# Mutating a minibinder against a DUF1048 protein

The starting design is an 87-residue minibinder with four helices. All four, and some connecting loops, rest against the target, a DUF1048 domain-containing protein from Lactobacillales.

Target: MSNFKALIKKVVGDKKEYKEYKRRIAALPVEYRQVFQEIEKYAWHFSDHSGANMFNALTDLLDLFEEGAANGTPIKNITGEKVGDFAETIVNEVAGKWTDKQKEKLNHQFSKQ

Starting design: SEGLTPEERERRRQKLKFAMFSPAFRGLVQAYIDEYGFTGKKAKRARRLQEQAAVDLFLLDNDDASEAENERILTRLMLAAIAEVLQ

Predicted starting complex, target first:
Amino acid sequence: MSNFKALIKKVVGDKKEYKEYKRRIAALPVEYRQVFQEIEKYAWHFSDHSGANMFNALTDLLDLFEEGAANGTPIKNITGEKVGDFAETIVNEVAGKWTDKQKEKLNHQFSKQ
Amino acid sequence: SEGLTPEERERRRQKLKFAMFSPAFRGLVQAYIDEYGFTGKKAKRARRLQEQAAVDLFLLDNDDASEAENERILTRLMLAAIAEVLQ
């Protein structure tokens, strides 16, 4: 007997979580929202294998942008002067987690040689 | 990426986001494939159609809909995909 009901509920919950994340972005003051959206576009464009890790990283960044907007923190104090370098750091950190995992798989695959 | 319309590129991006971030979706697709006994080409086609169904749910702008309504929509879309494979 398959567990369709539980899986269906979780998928709908995942949609709800993503829609809420998008709503939070839309609620940012325009200056903060525009920068966050460009970072998001960059991050997803160069992400390919760890969407849950990327979503978590972007959600953490969204927390910082919301806090910064509420406190009047200049965006450059959140991201640094070069927003593109900052976005690349996010991508590399998320990619590093995936790459580390693949490296350990490769090490394990040939560890008895 | 080259040769895709902007609309096609956006739908591909949303499909990747949803599939990569929702492991439950992958499990749901496999549960349907197992339930109907699809293998080979039928399983591959079922998977593709069900992925499209999930993208359609993901992109549906119905924030006021209840969770139960979204569950019914998802179920209907998944079964429609199965029915198309069975034809």

Binder helices 2 and 4 cover a hydrophobic strip formed by target Phe4, Leu7, Ile8, Val11 and Val12. Helix 3 and the following loop meet target Lys15, Tyr18 and Lys19, while helix 1 reaches target Trp44.

All structures and binding changes here come from computer prediction, not laboratory measurement. Each design adds one binder mutation to the template, the best design so far.

## 1. Position 58

In helix 3, binder Phe58 rests against target Tyr18. What follows from mutating phenylalanine 58 to aspartate?

Predicted affinity decreases sharply, and no reliable binding arrangement emerges. Burying a charge in place of a hydrophobic ring is probably costly.

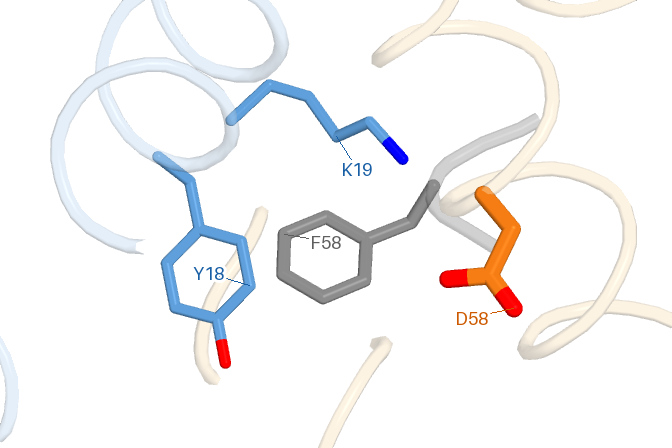
Phenylalanine 58 (gray) to aspartate (orange), overlaid on the template's pose, with target Tyr18 and Lys19 (blue). Dashes in these pictures mark polar contacts in a single prediction; some don't hold up in repeat predictions, and the text doesn't count them.

## 2. Position 28

Leu28, in binder helix 2, nestles among target Phe4, Leu7 and Ile8. How does leucine 28 to phenylalanine fare?

The mutation decreases predicted affinity and leaves the binder's placement uncertain. The rigid ring may fit poorly where leucine sits.

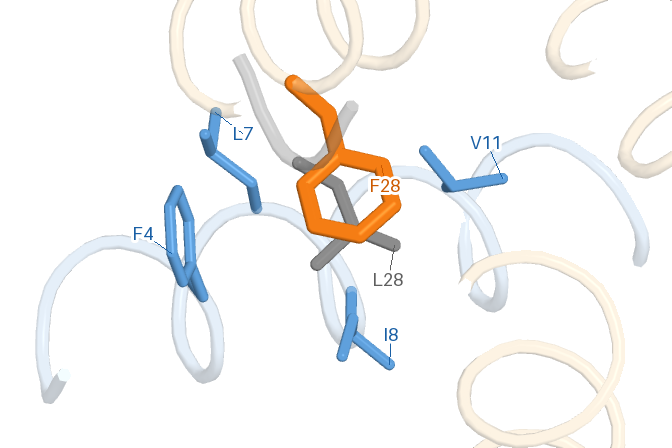
Leucine 28 to phenylalanine, with target Phe4, Leu7, Ile8 and Val11.

## 3. Position 62

The binder's loop residue Asn62 hydrogen-bonds to target Lys15. What does asparagine 62 to isoleucine do?

Predicted affinity holds about steady. Isoleucine only grazes target Lys19, while binder Ala24 gains contact with target Val11. The hydrogen bond appears dispensable.

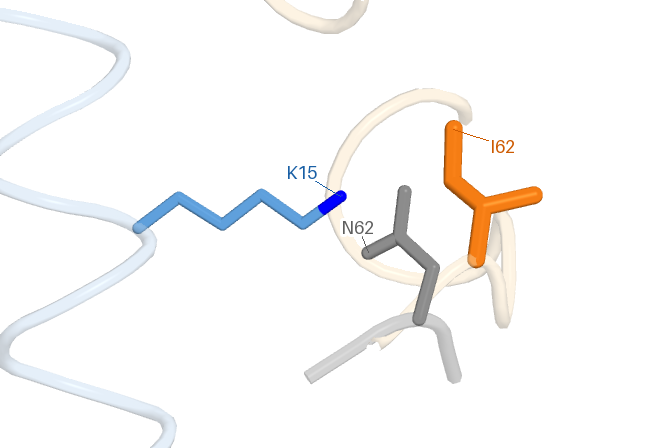
Asparagine 62 to isoleucine, beside target Lys15.

## 4. Position 15

The binder's own Lys15, in helix 1, makes no consistent target contact. What comes of lysine 15 to threonine?

Predicted affinity increases, and this design becomes the template. Threonine lies against target Tyr18 and hydrogen-bonds to it, so a short hydroxyl-bearing side chain may suit that partly polar neighbor. Binder Phe18 also reaches that tyrosine, and binder Glu10 meets target Lys41.

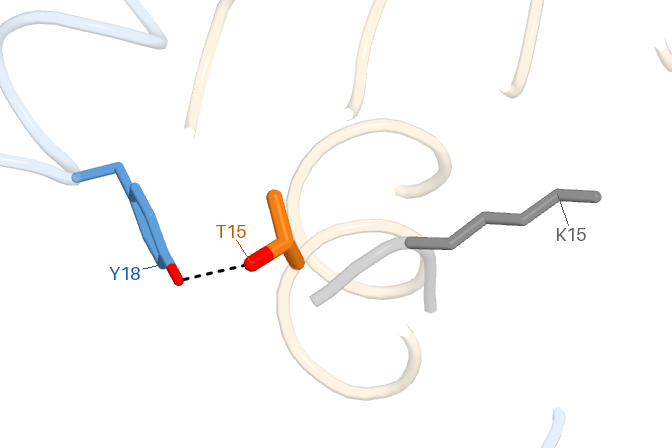
Lysine 15 to threonine near target Tyr18, with the old binder overlaid on the new pose.

## 5. Position 14

Gln14, in binder helix 1, hydrogen-bonds to target Lys22 and touches target Trp44. How does glutamine 14 to asparagine compare?

There is little change in predicted affinity. The shorter amide keeps the tryptophan contact but loses the hydrogen bond, which seems to contribute little.

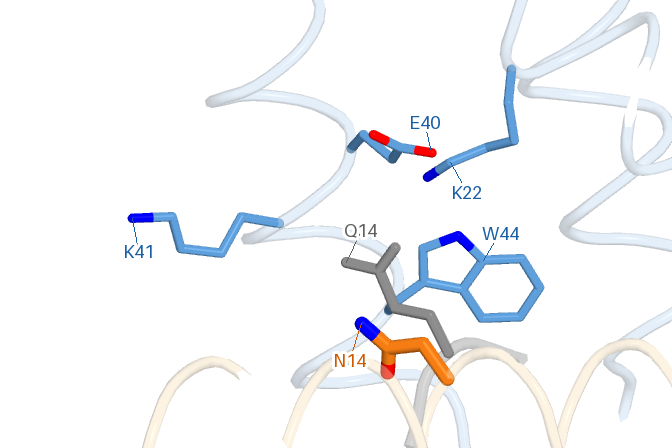
Glutamine 14 to asparagine, with target Lys22, Glu40, Lys41 and Trp44.

## 6. Position 18

On the same helix, binder Phe18 contacts target Tyr18 and Phe55. What is the effect of phenylalanine 18 to isoleucine?

Predicted affinity stays about level. Isoleucine touches target Tyr18 and Trp44, while binder Glu10 and Thr15 lose some packing. A branched hydrophobic group can apparently stand in for the ring.

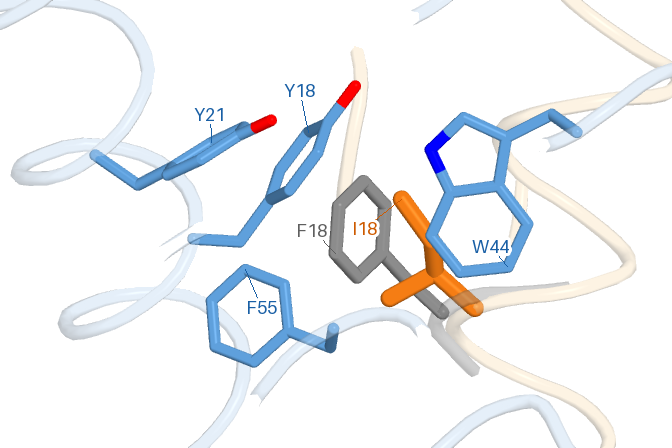
Phenylalanine 18 to isoleucine, among target Tyr18, Tyr21, Trp44 and Phe55.

## 7. Position 21

Binder Phe21, also in helix 1, lies over Gly51 in a target loop. What happens with phenylalanine 21 to leucine?

The design roughly matches the template in predicted affinity. Leucine covers the same glycine, which may be enough, although binder Lys17 loses its hydrogen bond to the backbone of target Ser47.

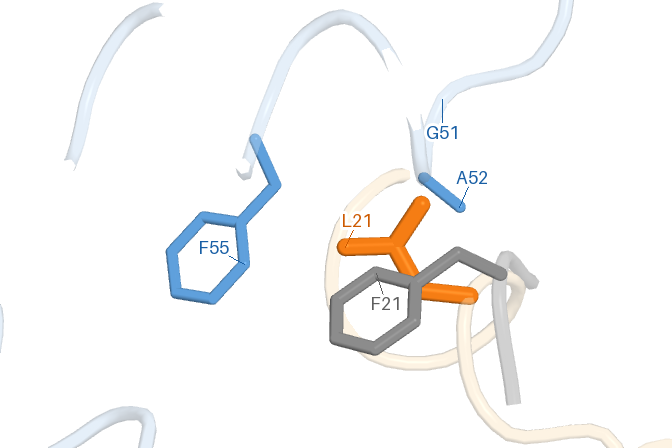
Phenylalanine 21 to leucine, with target Gly51, Ala52 and Phe55.

## 8. Position 58

In this template, binder Phe58 touches target Asp14, Lys15 and Tyr18. Where does phenylalanine 58 to methionine lead?

Predicted affinity is essentially unchanged. Methionine retains target Asp14 and Lys15 but not Tyr18. Unlike aspartate, it keeps the site nonpolar, which probably matters more than aromaticity.

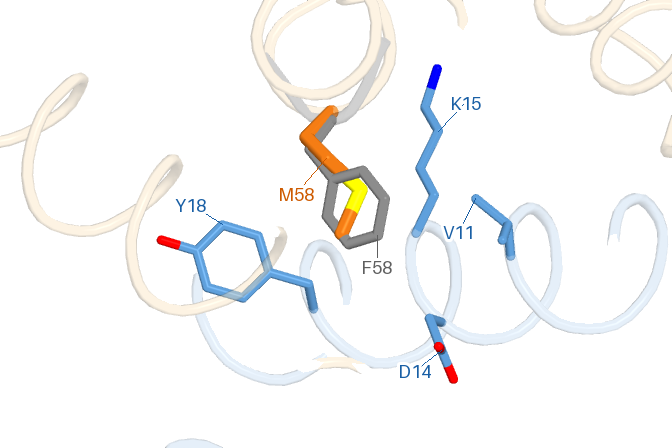
Phenylalanine 58 to methionine, with target Val11, Asp14, Lys15 and Tyr18.

## 9. Position 57

Leu57, in binder helix 3, leans on target Lys15 and hydrogen-bonds to it through the backbone. How does leucine 57 to tyrosine perform?

It leaves predicted affinity much as it was. Tyrosine keeps both interactions, plausibly because a backbone bond needs no particular side chain. Binder Asn70 loses its bond to that lysine, and binder Glu71 parts from target Val12.

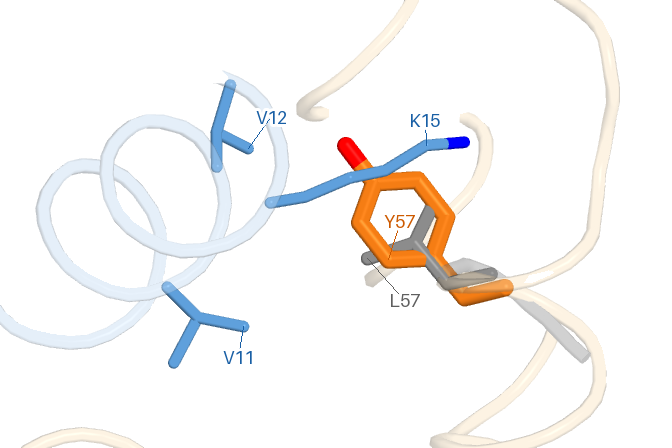
Leucine 57 to tyrosine, near target Val11, Val12 and Lys15.

## 10. Position 25

From helix 2, binder Phe25 just brushes target Val11. What results from phenylalanine 25 to methionine?

Predicted affinity hardly moves. Methionine sits more fully against the valine, and binder Phe21 reaches target Trp44. Contacts lost by binder Glu10, Gln14 and Lys17 may offset these gains.

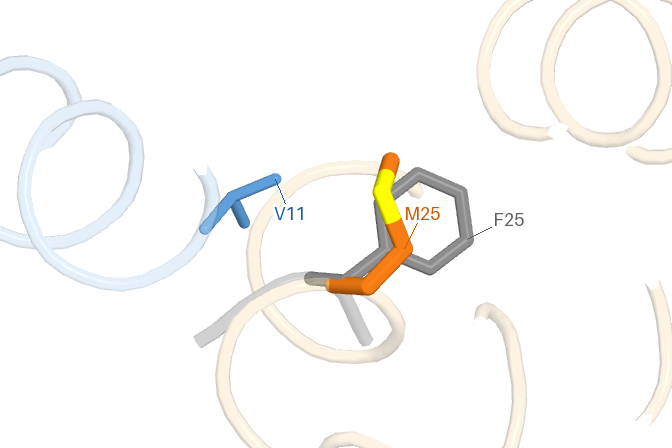
Phenylalanine 25 to methionine, beside target Val11.

## 11. Position 15

Binder Thr15 both touches and hydrogen-bonds to target Tyr18. What does threonine 15 to tryptophan bring?

Predicted affinity decreases. Tryptophan still touches the tyrosine but lacks the bond. Although binder Asp63 gains a salt bridge to target Lys19, binder Glu10 and Lys17 lose packing, suggesting that the bulky ring unsettles helix 1.

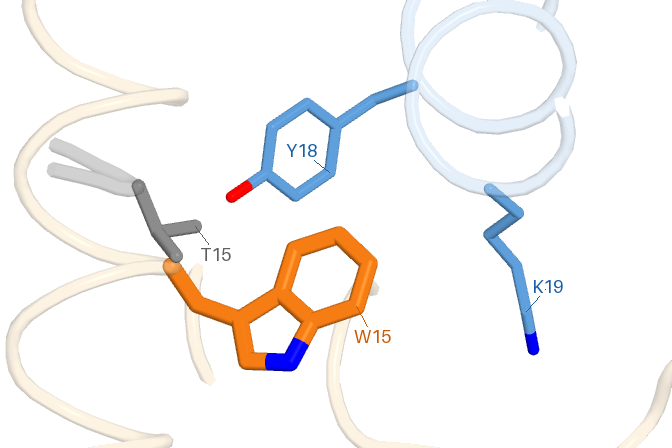
Threonine 15 to tryptophan, with target Tyr18 and Lys19.

## 12. Position 58

Binder Phe58 still sits against target Asp14, Lys15 and Tyr18. How does phenylalanine 58 to asparagine turn out?

A large decrease in predicted affinity follows, with no dependable model of the complex. Since neutral asparagine fares like aspartate, the likely cause is lost hydrophobic packing rather than charge alone.

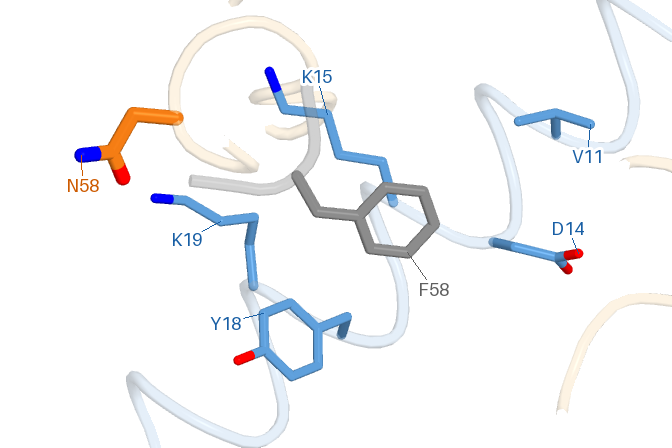
Phenylalanine 58 to asparagine, overlaid on the template's pose, with target Val11, Asp14, Lys15, Tyr18 and Lys19.

## 13. Position 74

Leu74, in binder helix 4, presses against target Ile8 and Val11. What happens on mutating leucine 74 to threonine?

Predicted affinity decreases steeply, and the binder cannot be placed with confidence. Threonine is probably too short and polar to cover this part of the hydrophobic strip.

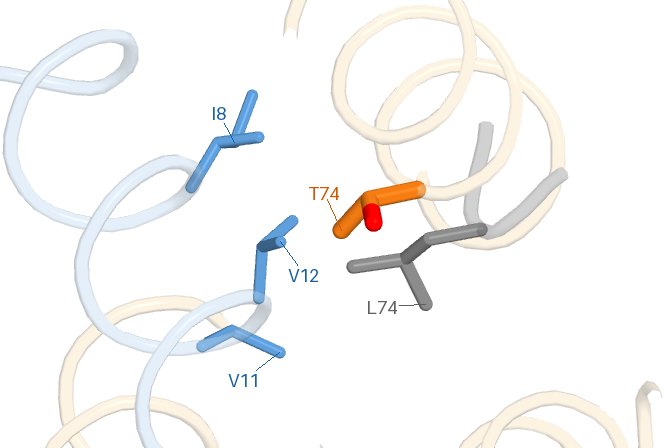
Leucine 74 to threonine, with target Ile8, Val11 and Val12.

## 14. Position 13

In helix 1, binder Arg13 makes only glancing contact with target His45. How does arginine 13 to phenylalanine fare?

The mutation increases predicted affinity and joins Thr15 in the template. Phenylalanine settles against target Trp44 and His45, whose rings likely suit an aromatic partner. Binder Glu10 now touches and hydrogen-bonds to that histidine, while binder Thr15 loses its bond to target Tyr18.

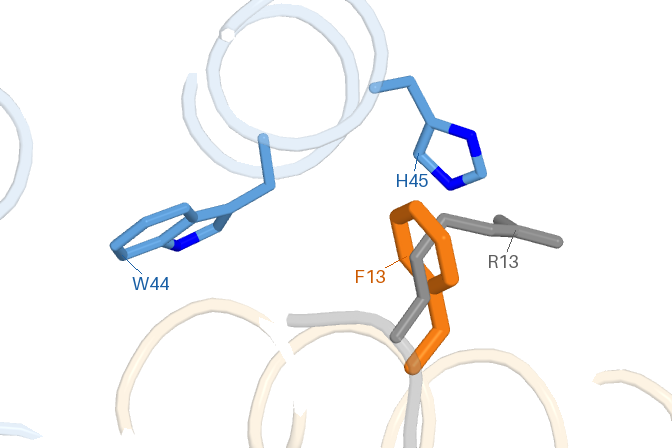
Arginine 13 to phenylalanine, beside target Trp44 and His45.

## 15. Position 67

Glu67, in binder helix 4, skims target Val12 and Lys16. What follows from glutamate 67 to aspartate?

Predicted affinity remains similar. Aspartate forms a salt bridge with target Lys16, but binder Phe13 loses contact with target Trp44, and the two effects may cancel.

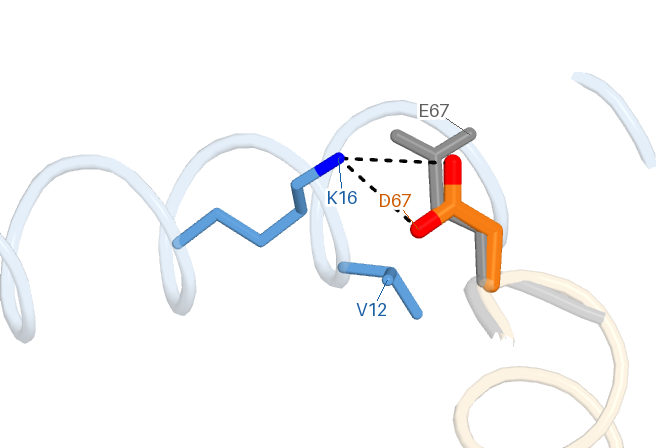
Glutamate 67 to aspartate, with target Val12 and Lys16.

## 16. Position 62

Binder Asn62 retains its hydrogen bond to target Lys15 in the template. What is the effect of asparagine 62 to tryptophan?

Predicted affinity decreases greatly. Tryptophan rests on the lysine without bonding, and helix 1 contacts rearrange: binder Lys17, Phe18 and Phe21 gain partners, while binder Glu10 loses target Lys41 and His45. Because isoleucine is tolerated here, bulk is a likelier cause than the missing bond.

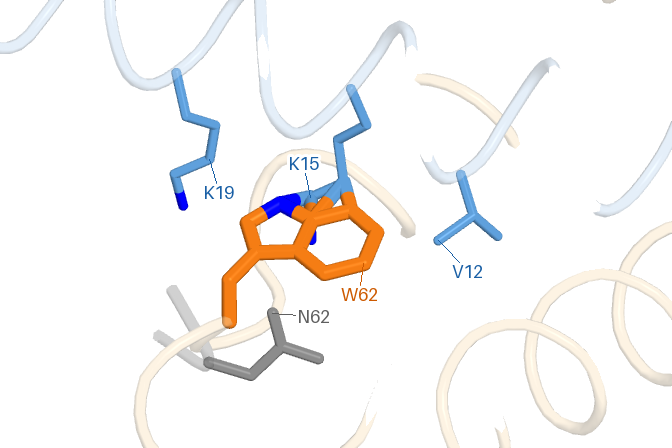
Asparagine 62 to tryptophan, near target Val12, Lys15 and Lys19.

## 17. Position 17

Lys17, in binder helix 1, lies along target Trp44 and hydrogen-bonds to the backbones of target Trp44 and Ser47. What does lysine 17 to tryptophan do?

The result is a large decrease in predicted affinity. The ring touches target Trp44 and Asp48 but makes neither bond. Lysine's flexible chain and amino group probably reach backbone oxygens that tryptophan cannot.

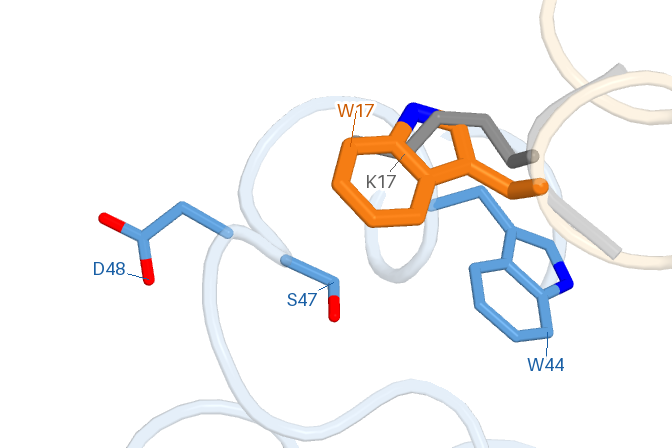
Lysine 17 to tryptophan, with target Trp44, Ser47 and Asp48.

## 18. Position 32

Binder Tyr32, in helix 2, contacts target Phe4. How does tyrosine 32 to isoleucine compare?

Predicted affinity decreases markedly. Isoleucine still touches target Phe4, so the local contacts do not explain the result, though ring-to-ring packing may matter. Farther away, binder Glu10 loses target Lys41 and His45, while binder Lys17 and Met20 gain contacts.

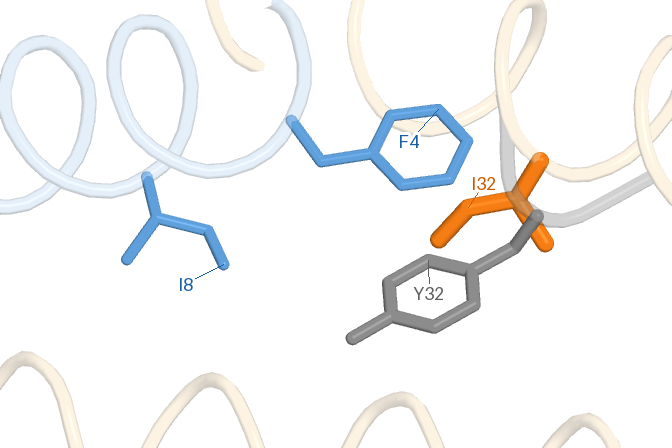
Tyrosine 32 to isoleucine, with target Phe4 and Ile8.

## 19. Position 58

Binder Phe58 now contacts target Val11, Asp14, Lys15 and Tyr18. What comes of phenylalanine 58 to isoleucine?

Predicted affinity increases greatly, making this design the template. Isoleucine touches only target Lys15 and Tyr18, and binder Phe13 and Thr15 lose some packing. However, binder Phe18 and Phe21 both gain target Trp44, and the latter also reaches target Ser47. A compact, branched hydrophobic residue may let helix 1 seat better.

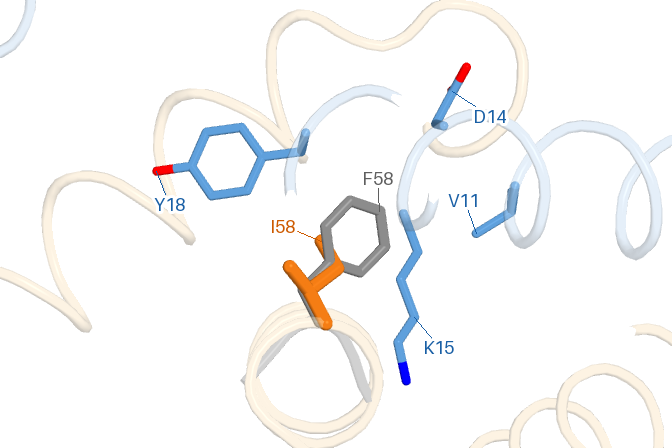
Phenylalanine 58 to isoleucine, with target Val11, Asp14, Lys15 and Tyr18.

## What the target wants

The best design combines arginine 13 to phenylalanine, lysine 15 to threonine and phenylalanine 58 to isoleucine. Its predicted affinity is far above the starting design's, and its interface is modelled with confidence.

Final design: SEGLTPEERERRFQTLKFAMFSPAFRGLVQAYIDEYGFTGKKAKRARRLQEQAAVDLILLDNDDASEAENERILTRLMLAAIAEVLQ

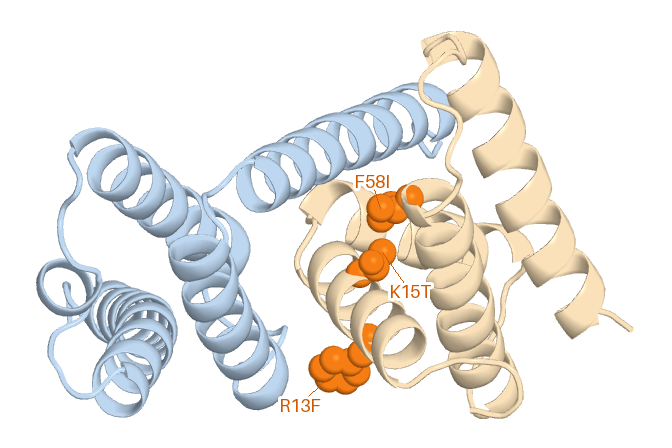
The final complex, with the target pale blue, the binder pale orange and the mutated side chains as orange spheres.

Along the target's hydrophobic strip, the predictions favor keeping binder Leu28, Tyr32 and Leu74. Beside target Lys15 and Tyr18, they favor a nonpolar residue at binder position 58, with isoleucine the best tried. Threonine is preferred at binder position 15, although its direct contacts do not persist in the final design.

Around target Trp44 and His45, the predictions favor phenylalanine at binder position 13 and a backbone-bonding lysine at 17. Binder positions 18, 21, 25 and 57 each accept the other hydrophobic side chain tried.

The predictions disfavor small polar residues at binder positions 58 and 74, tryptophan at 15, 17 and 62, phenylalanine at 28 and isoleucine at 32. Overall, they favor side chains that fit their site over those that simply add bulk.